The target was a cupredoxin domain-containing protein from Chitinibacter.

Target sequence: MLRAILLTLTTLIATTVVHAETTALTLTARANGFEPATLNAPAGKAIDLTVVNDSKAAVEFESKPLRQEKVIAPSKSIVIHLKPLAAGEYKFVNEYLEDKVRGVLVVK

Starting minibinder sequence: SRPEKMKKAAQEMPIDHPAYKEFRDRMLKEYAGKVSPEDLEKFLKRLLGILQGSDISPEEALKKAVKKYGEKYKEAGEKLIKEIEKRINQ

Predicted structure:
Amino acid sequence: MLRAILLTLTTLIATTVVHAETTALTLTARANGFEPATLNAPAGKAIDLTVVNDSKAAVEFESKPLRQEKVIAPSKSIVIHLKPLAAGEYKFVNEYLEDKVRGVLVVK
Amino acid sequence: SRPEKMKKAAQEMPIDHPAYKEFRDRMLKEYAGKVSPEDLEKFLKRLLGILQGSDISPEEALKKAVKKYGEKYKEAGEKLIKEIEKRINQ
Repeated sequence: MLRAILLTLTTLIATTVVHAETTALTLTARANGFEPATLNAPAGKAIDLTVVNDSKAAVEFESKPLRQEKVIAPSKSIVIHLKPLAAGEYKFVNEYLEDKVRGVLVVK
Repeated sequence: SRPEKMKKAAQEMPIDHPAYKEFRDRMLKEYAGKVSPEDLEKFLKRLLGILQGSDISPEEALKKAVKKYGEKYKEAGEKLIKEIEKRINQ
């Protein structure tokens, strides 16, 4: 009883799209805090940070270490384009509510 | 309470609303040559944002905004508070 089993090995080549050295992040500002309160990004890559104001109040996204000061109307969003950053922690706040609404960008 | 009514009324006059923009333009004209128009607008947005986002009194909110920008903006801030108070009675 001769069994000829021809196994065709189909090599599935998974092509990963190489990013153009930009990391996309989303930050949501709410009345009671940022979501997430901690953002993570790789060192040495540019960052497109979308900040969404999901509240009834104006938000001022402010970070001295990021050199950013942006006002966002209620229910609106903006994109902040950040140059590549060195490893470190980059604090940010809603400057209008800085006691309650804070976060950090962790770059490694 | 008065702080809660002010907060609600301030939220009905957001920075992209015609009522705020018309008020802002009046203040920029009134204070032309007296203060930086950029700093006056930053001050007004700050005061409005504090009123929209917190339950503190209008007087306390004004004090916080003035502390950052200086006493020369106090009168414009009082006018913003009065503008918002008009909307409470509408």

All structures and binding effects reported here were predicted by computation, and none was measured.

## Variant 1: Lys45 and Lys63

The first variant assessed was p.Lys45Ile + p.Lys63Glu, and its predicted binding was far weaker than that of the template (the best design so far, here the starting binder). In the binder, Lys45 of helix 3 had grazed target Val71 and Tyr96, while Lys63 of helix 4 had made no steady contact. The variant could not be placed reliably on the target, and the effects of the two mutations could not be separated.

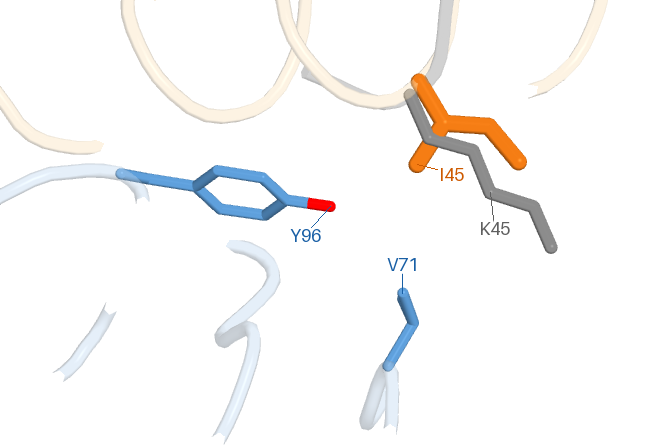
The p.Lys45Ile site with target Val71 and Tyr96, showing the old side chain in gray, the new one in orange and target residues in blue. The close-ups each come from a single predicted structure, whose polar contacts are dashed; the description keeps to bonds found in a majority of the models.

## Variant 2: Gly49

The binder was altered by p.Gly49Ala, and its predicted grip loosened greatly. Gly49, in helix 3, had lightly touched target Ala57, Ala58 and Tyr96. With alanine, no dependable binding mode emerged, suggesting that the helix lay too close to the target to admit even a methyl group.

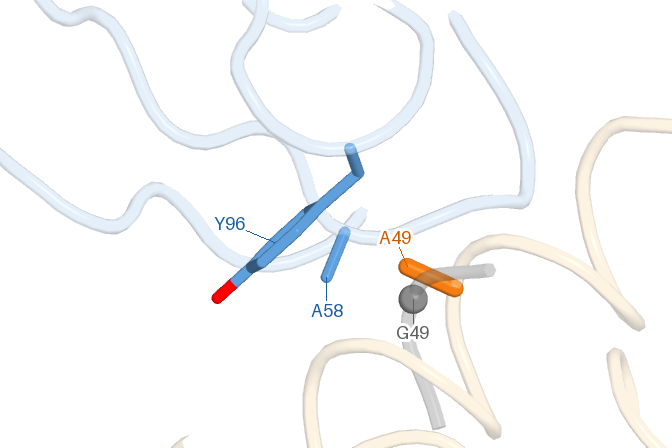
The p.Gly49Ala site with target Ala58 and Tyr96.

## Variant 3: Lys45 and Leu47

In silico, p.Lys45Ile + p.Leu47Val raised affinity, and this variant became the template. Where lysine had only brushed the target, Ile45 packed against target Tyr96, plausibly because a branched hydrocarbon suits an aromatic ring. Position 47, also in helix 3, made no steady contact as either residue, and binder Lys68 lost its packing against target Glu95 while retaining their salt bridge. Neither mutation was tested alone, but the tolerance of Ile45 here cast suspicion on p.Lys63Glu in variant 1.

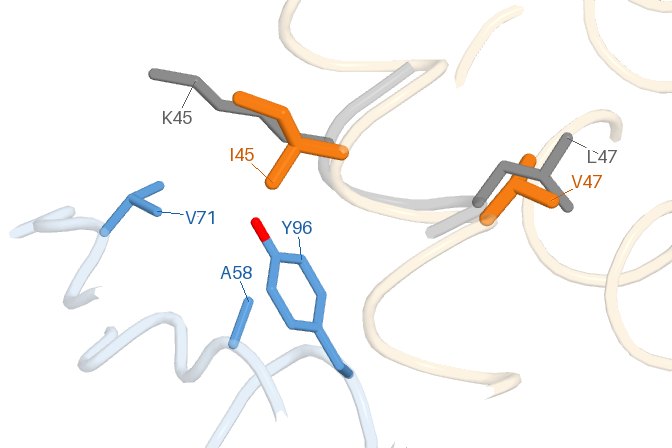
The p.Lys45Ile + p.Leu47Val sites with target Ala58, Val71 and Tyr96.

## Variant 4: Gln11

For p.Gln11Leu, the predicted outcome was a far looser binder than the template. Gln11, in helix 1, had rested against target Lys56; leucine kept that contact and also reached target Ala57. The added packing did not explain the loss, although a polar side chain may be better suited to the neighbourhood of a charged lysine.

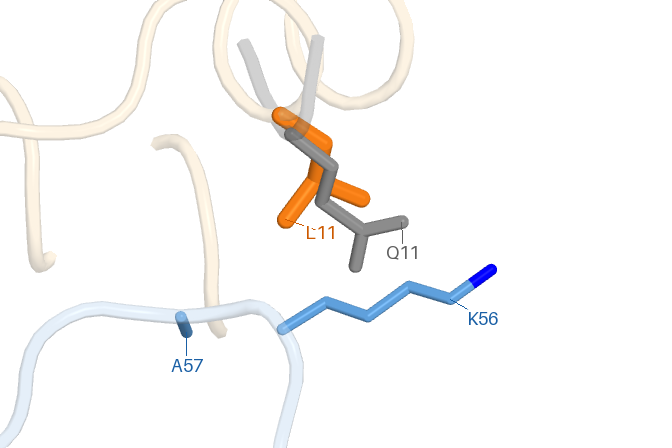
The p.Gln11Leu site with target Lys56 and Ala57.

## Variant 5: Ile50

The p.Ile50Leu variant was assessed next, and its modelled binding was much weaker than the template's. Ile50, in helix 3, had packed against target Tyr96, whereas the leucine variant found no convincing position on the target. Since these residues are isomers that differ in where they branch, the site appeared to require a particular shape as well as hydrophobicity.

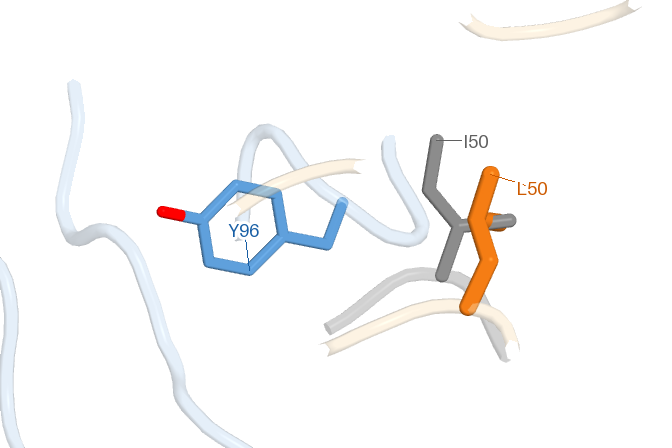
The p.Ile50Leu site with target Tyr96.

## Variant 6: Ile45 and Gly53

Helix 3 was altered by p.Ile45Asp + p.Gly53Ser, which loosened the predicted grip. Asp45 only skimmed target Tyr96, against which isoleucine had packed. Gly53 had lain lightly against target Ala57, Leu97 and Lys100; serine packed on Leu97, and a salt bridge appeared between binder Lys42 and target Glu69. These gains may have been outweighed by placing a short, charged side chain beside the aromatic ring, though either mutation could have contributed.

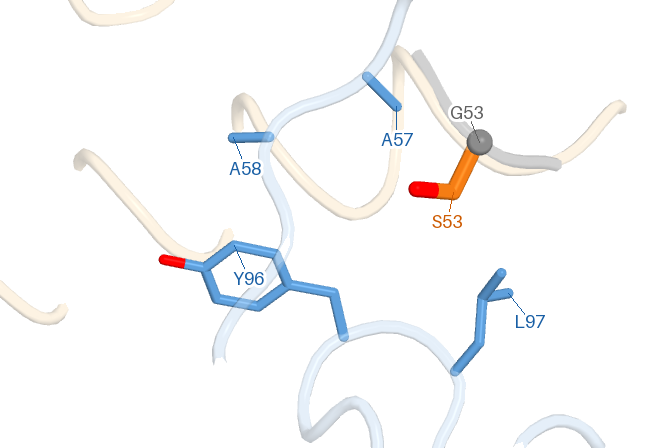
The p.Gly53Ser site with target Ala57, Ala58, Tyr96 and Leu97.

## Variant 7: Arg46 and Lys68

In silico, p.Arg46Ser + p.Lys68Ala lowered affinity sharply. Binder Arg46 (helix 3) and Lys68 (helix 4) had each formed a salt bridge with target Glu95, and the arginine had also packed against Glu95 and Tyr96. The modelled complex became uncertain, probably because two short, neutral side chains left this glutamate without either positive partner.

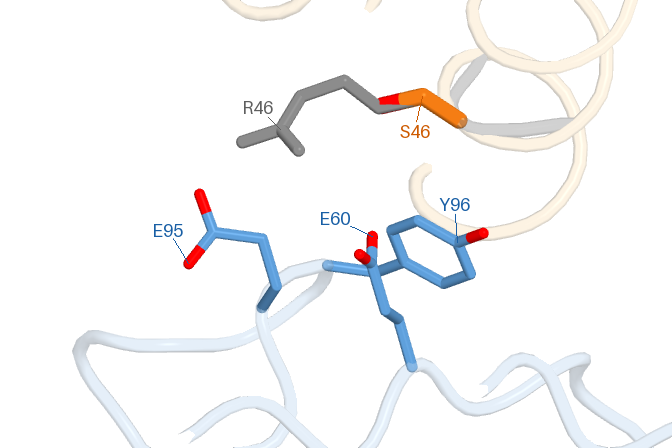
The p.Arg46Ser site, with the variant laid onto the template's pose, beside target Glu60, Glu95 and Tyr96.

## Variant 8: Gln52 and Gly53

For p.Gln52Trp + p.Gly53Phe, the calculation indicated much looser binding than the template's. Gln52, in helix 3, had packed against target Ala57 and hydrogen-bonded to the backbone of Ala58, while neighbouring Gly53 had just touched the target. No reliable complex was obtained. Two large aromatic groups probably crowded this close approach, and tryptophan was unlikely to reproduce the amide's hydrogen bond.

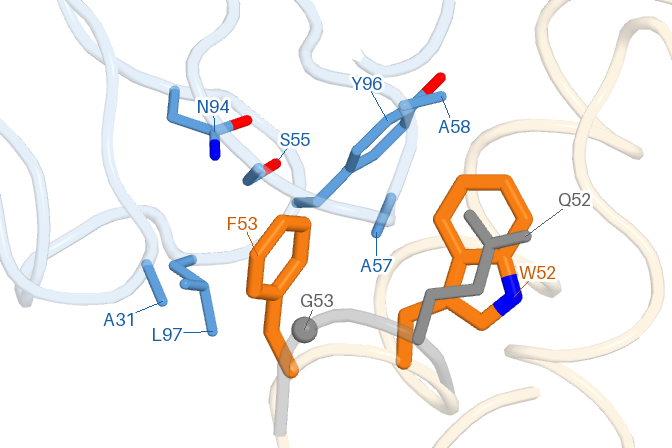
The p.Gln52Trp + p.Gly53Phe sites with target residues including Ala57, Ala58, Tyr96 and Leu97.

## Variant 9: Arg46 and Ser54

When p.Arg46Val + p.Ser54Leu was assessed, its computed binding fell far below that of the template. Valine had neither the charge to pair with target Glu95 nor the long reach of arginine, and leucine added bulk at a binder loop position that had only grazed target Leu97. The binding mode was left unresolved. Loss of Arg46, shared with variant 7, was a likely cause but was not isolated.

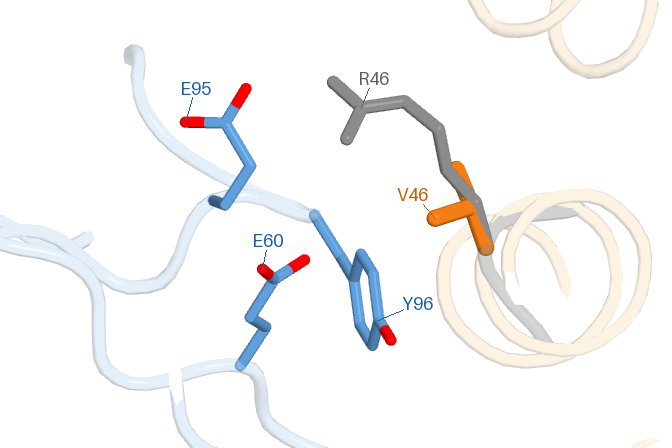
The p.Arg46Val site, with the variant superimposed on the template's pose, beside target Glu60, Glu95 and Tyr96.

## Variant 10: Pro14 and Ile15

The binder loop after helix 1 was altered by p.Pro14Ala + p.Ile15Tyr, and the modelled grip slackened considerably. Pro14 had packed against target Pro74, and Ile15 against target Ala73. The variant gave no trustworthy pose. Alanine may have made the loop less rigid, or tyrosine may have fitted poorly on this small nonpolar patch.

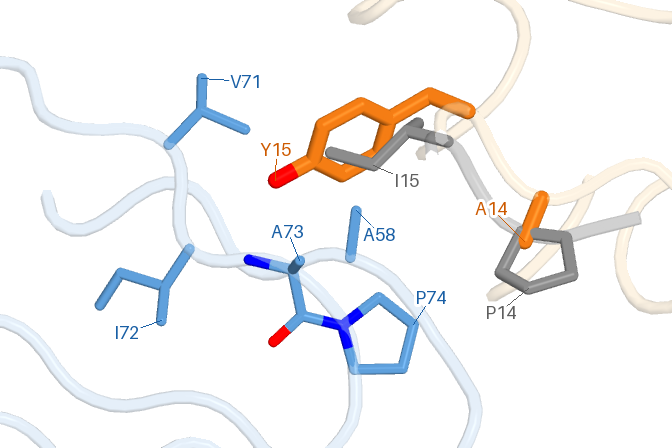
The p.Pro14Ala + p.Ile15Tyr sites with target Ala58, Val71, Ile72, Ala73 and Pro74.

## Variant 11: Ile15

In silico, p.Ile15Asp reduced affinity severely. The isoleucine had packed against target Ala73, and its replacement alone was enough to leave the complex poorly defined. A carboxylate is costly to strip of water, and the methyl group of an alanine would have offered little in return.

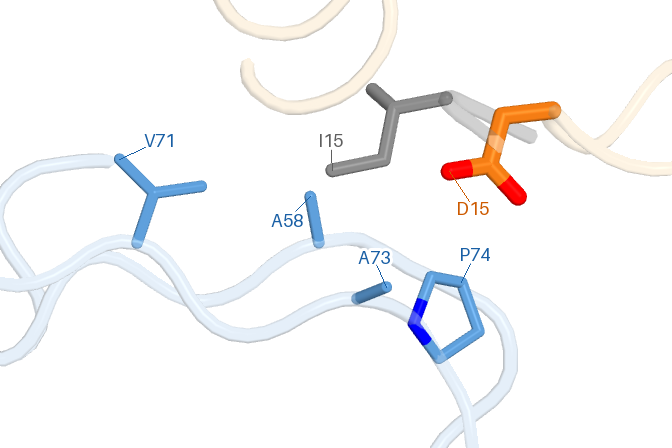
The p.Ile15Asp site with target Ala58, Val71, Ala73 and Pro74.

## Variant 12: His17

For p.His17Gly, the predicted outcome was a tighter binder, which became the new template and retained Ile45 and Val47. Neither histidine nor glycine at this loop position touched the target steadily, so direct contacts did not explain the gain. Glycine's backbone freedom may have helped the nearby binder residues Pro14, Ile15 and Asp16 to settle against the target.

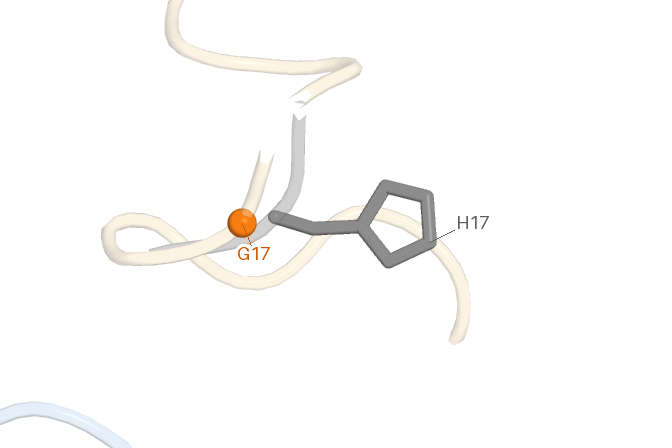
The p.His17Gly site, with no target residue close enough to be drawn.

## Variant 13: Arg46 and Asp55

The p.Arg46Glu + p.Asp55Phe variant was predicted to bind far more weakly than the template. Glu46 still packed against target Tyr96, but the salt bridge was gone and its negative charge lay near target Glu60 and Glu95. Binder loop position 55 made no steady contact before or after. Repulsion was therefore the likeliest explanation, although an indirect effect of the phenylalanine could not be excluded.

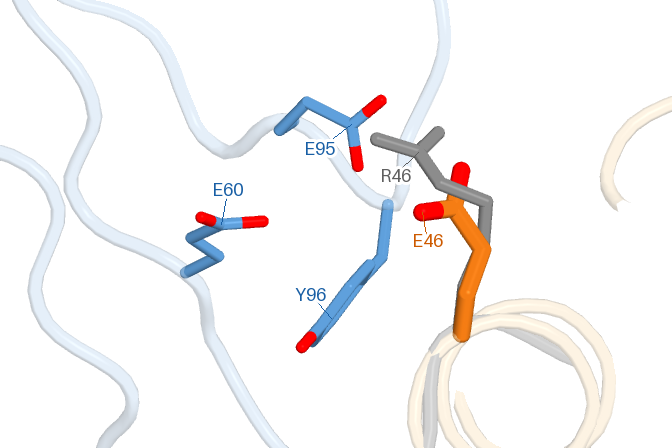
The p.Arg46Glu site with target Glu60, Glu95 and Tyr96.

## Variant 14: Ile15

The binder was altered by p.Ile15Gln, and its computed hold on the target weakened greatly. In this template, Ile15 had packed against both target Ala58 and Ala73; glutamine retained only Ala73. Together with the aspartate result, this suggested that avoiding charge was not enough and that the two alanines favored a compact hydrophobic partner.

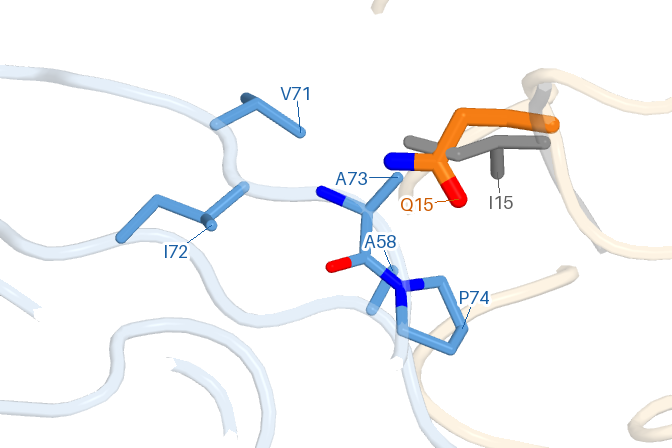
The p.Ile15Gln site with target Ala58, Val71, Ile72, Ala73 and Pro74.

## Variant 15: Gln11 and Ile45

In silico, p.Gln11Glu + p.Ile45Trp left affinity about the same, and the template was kept. Glu11 packed against target Lys56 as glutamine had, without forming a salt bridge, while Trp45 packed against target Val71 in place of Tyr96. Position 11 thus seemed to accept another polar residue, and position 45 a larger hydrophobic one, though opposing effects might have cancelled.

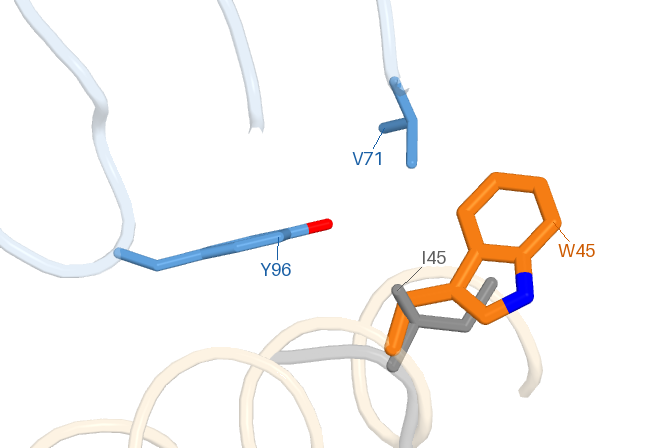
The p.Ile45Trp site with target Val71 and Tyr96.

## Variant 16: Pro14

For p.Pro14Gln, the model pointed to a looser binder than the template. The binder's proline had packed against target Pro74, whereas glutamine made no steady contact. The flexible, polar side chain presumably gave up both a small nonpolar contact and the restraint that proline imposes on a loop.

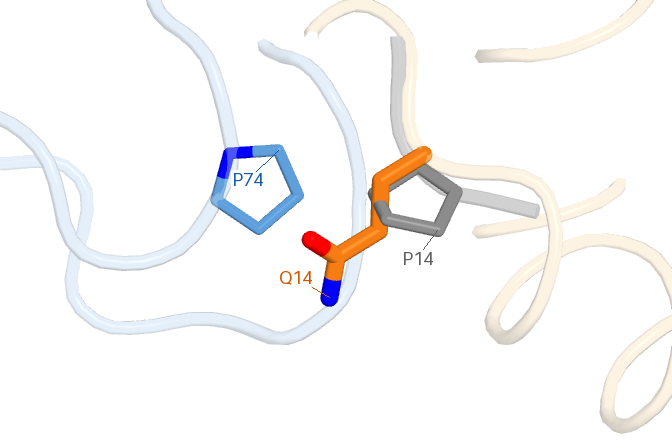
The p.Pro14Gln site with target Pro74.

## Variant 17: Pro14

On assessment, p.Pro14Tyr showed weaker predicted binding than the template. Tyrosine preserved the packing against target Pro74, so the presence of that contact was evidently insufficient. With the glutamine result, this suggested that proline mattered for its compact shape or its control of the backbone.

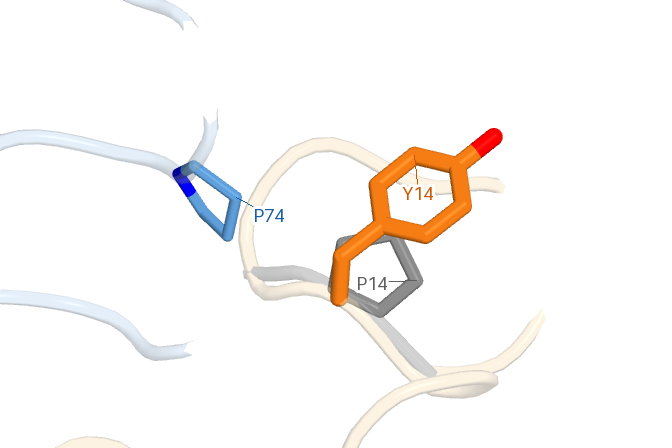
The p.Pro14Tyr site with target Pro74.

## The resulting design and the target's preferences

The best design was variant 12, which carried p.His17Gly + p.Lys45Ile + p.Leu47Val relative to the starting binder. It was predicted to bind far better than that binder, through a confidently modelled interface.

Final sequence: SRPEKMKKAAQEMPIDGPAYKEFRDRMLKEYAGKVSPEDLEKFLIRVLGILQGSDISPEEALKKAVKKYGEKYKEAGEKLIKEIEKRINQ

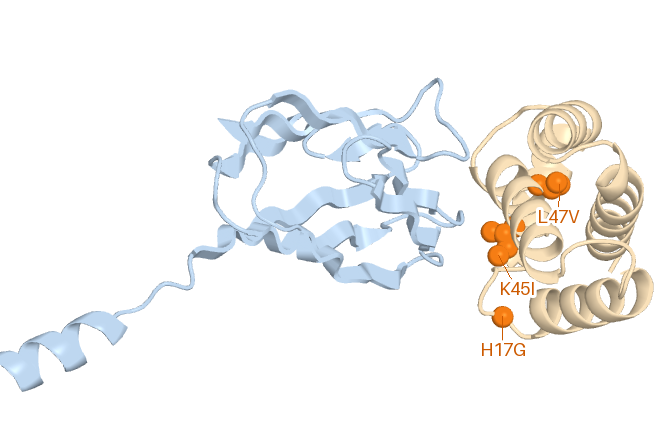
The whole final complex, with the target in pale blue, the binder in pale orange and side chains that differ from the start as orange spheres.

Around target Glu95 and Tyr96, the predictions favored long, positive side chains alongside hydrophobic packing. Binder Arg46 and Lys68 formed salt bridges with the glutamate, while Ile45, Arg46 and Ile50 packed against the tyrosine. Position 50 preferred isoleucine even to leucine, whereas position 45 appeared to tolerate tryptophan. Along the target loop from Lys56 to Ala58, the favored binder residues were a polar side chain at 11, glutamine at 52 for its backbone hydrogen bond, and glycine at 49, where room seemed scarce. At target Ala73 and Pro74, the predictions favored the binder's Pro14 and hydrophobic Ile15, with Asp16 adding packing and Gly17 apparently helping indirectly.

The single mutations argued against leucine at binder position 11, replacing Pro14, polar residues at 15 and even slight enlargement at 49. With the caveat that they were tested only in pairs, the predictions also disfavored removing or reversing the charge at 46, aspartate at 45, and bulky aromatic residues at 52 and 53.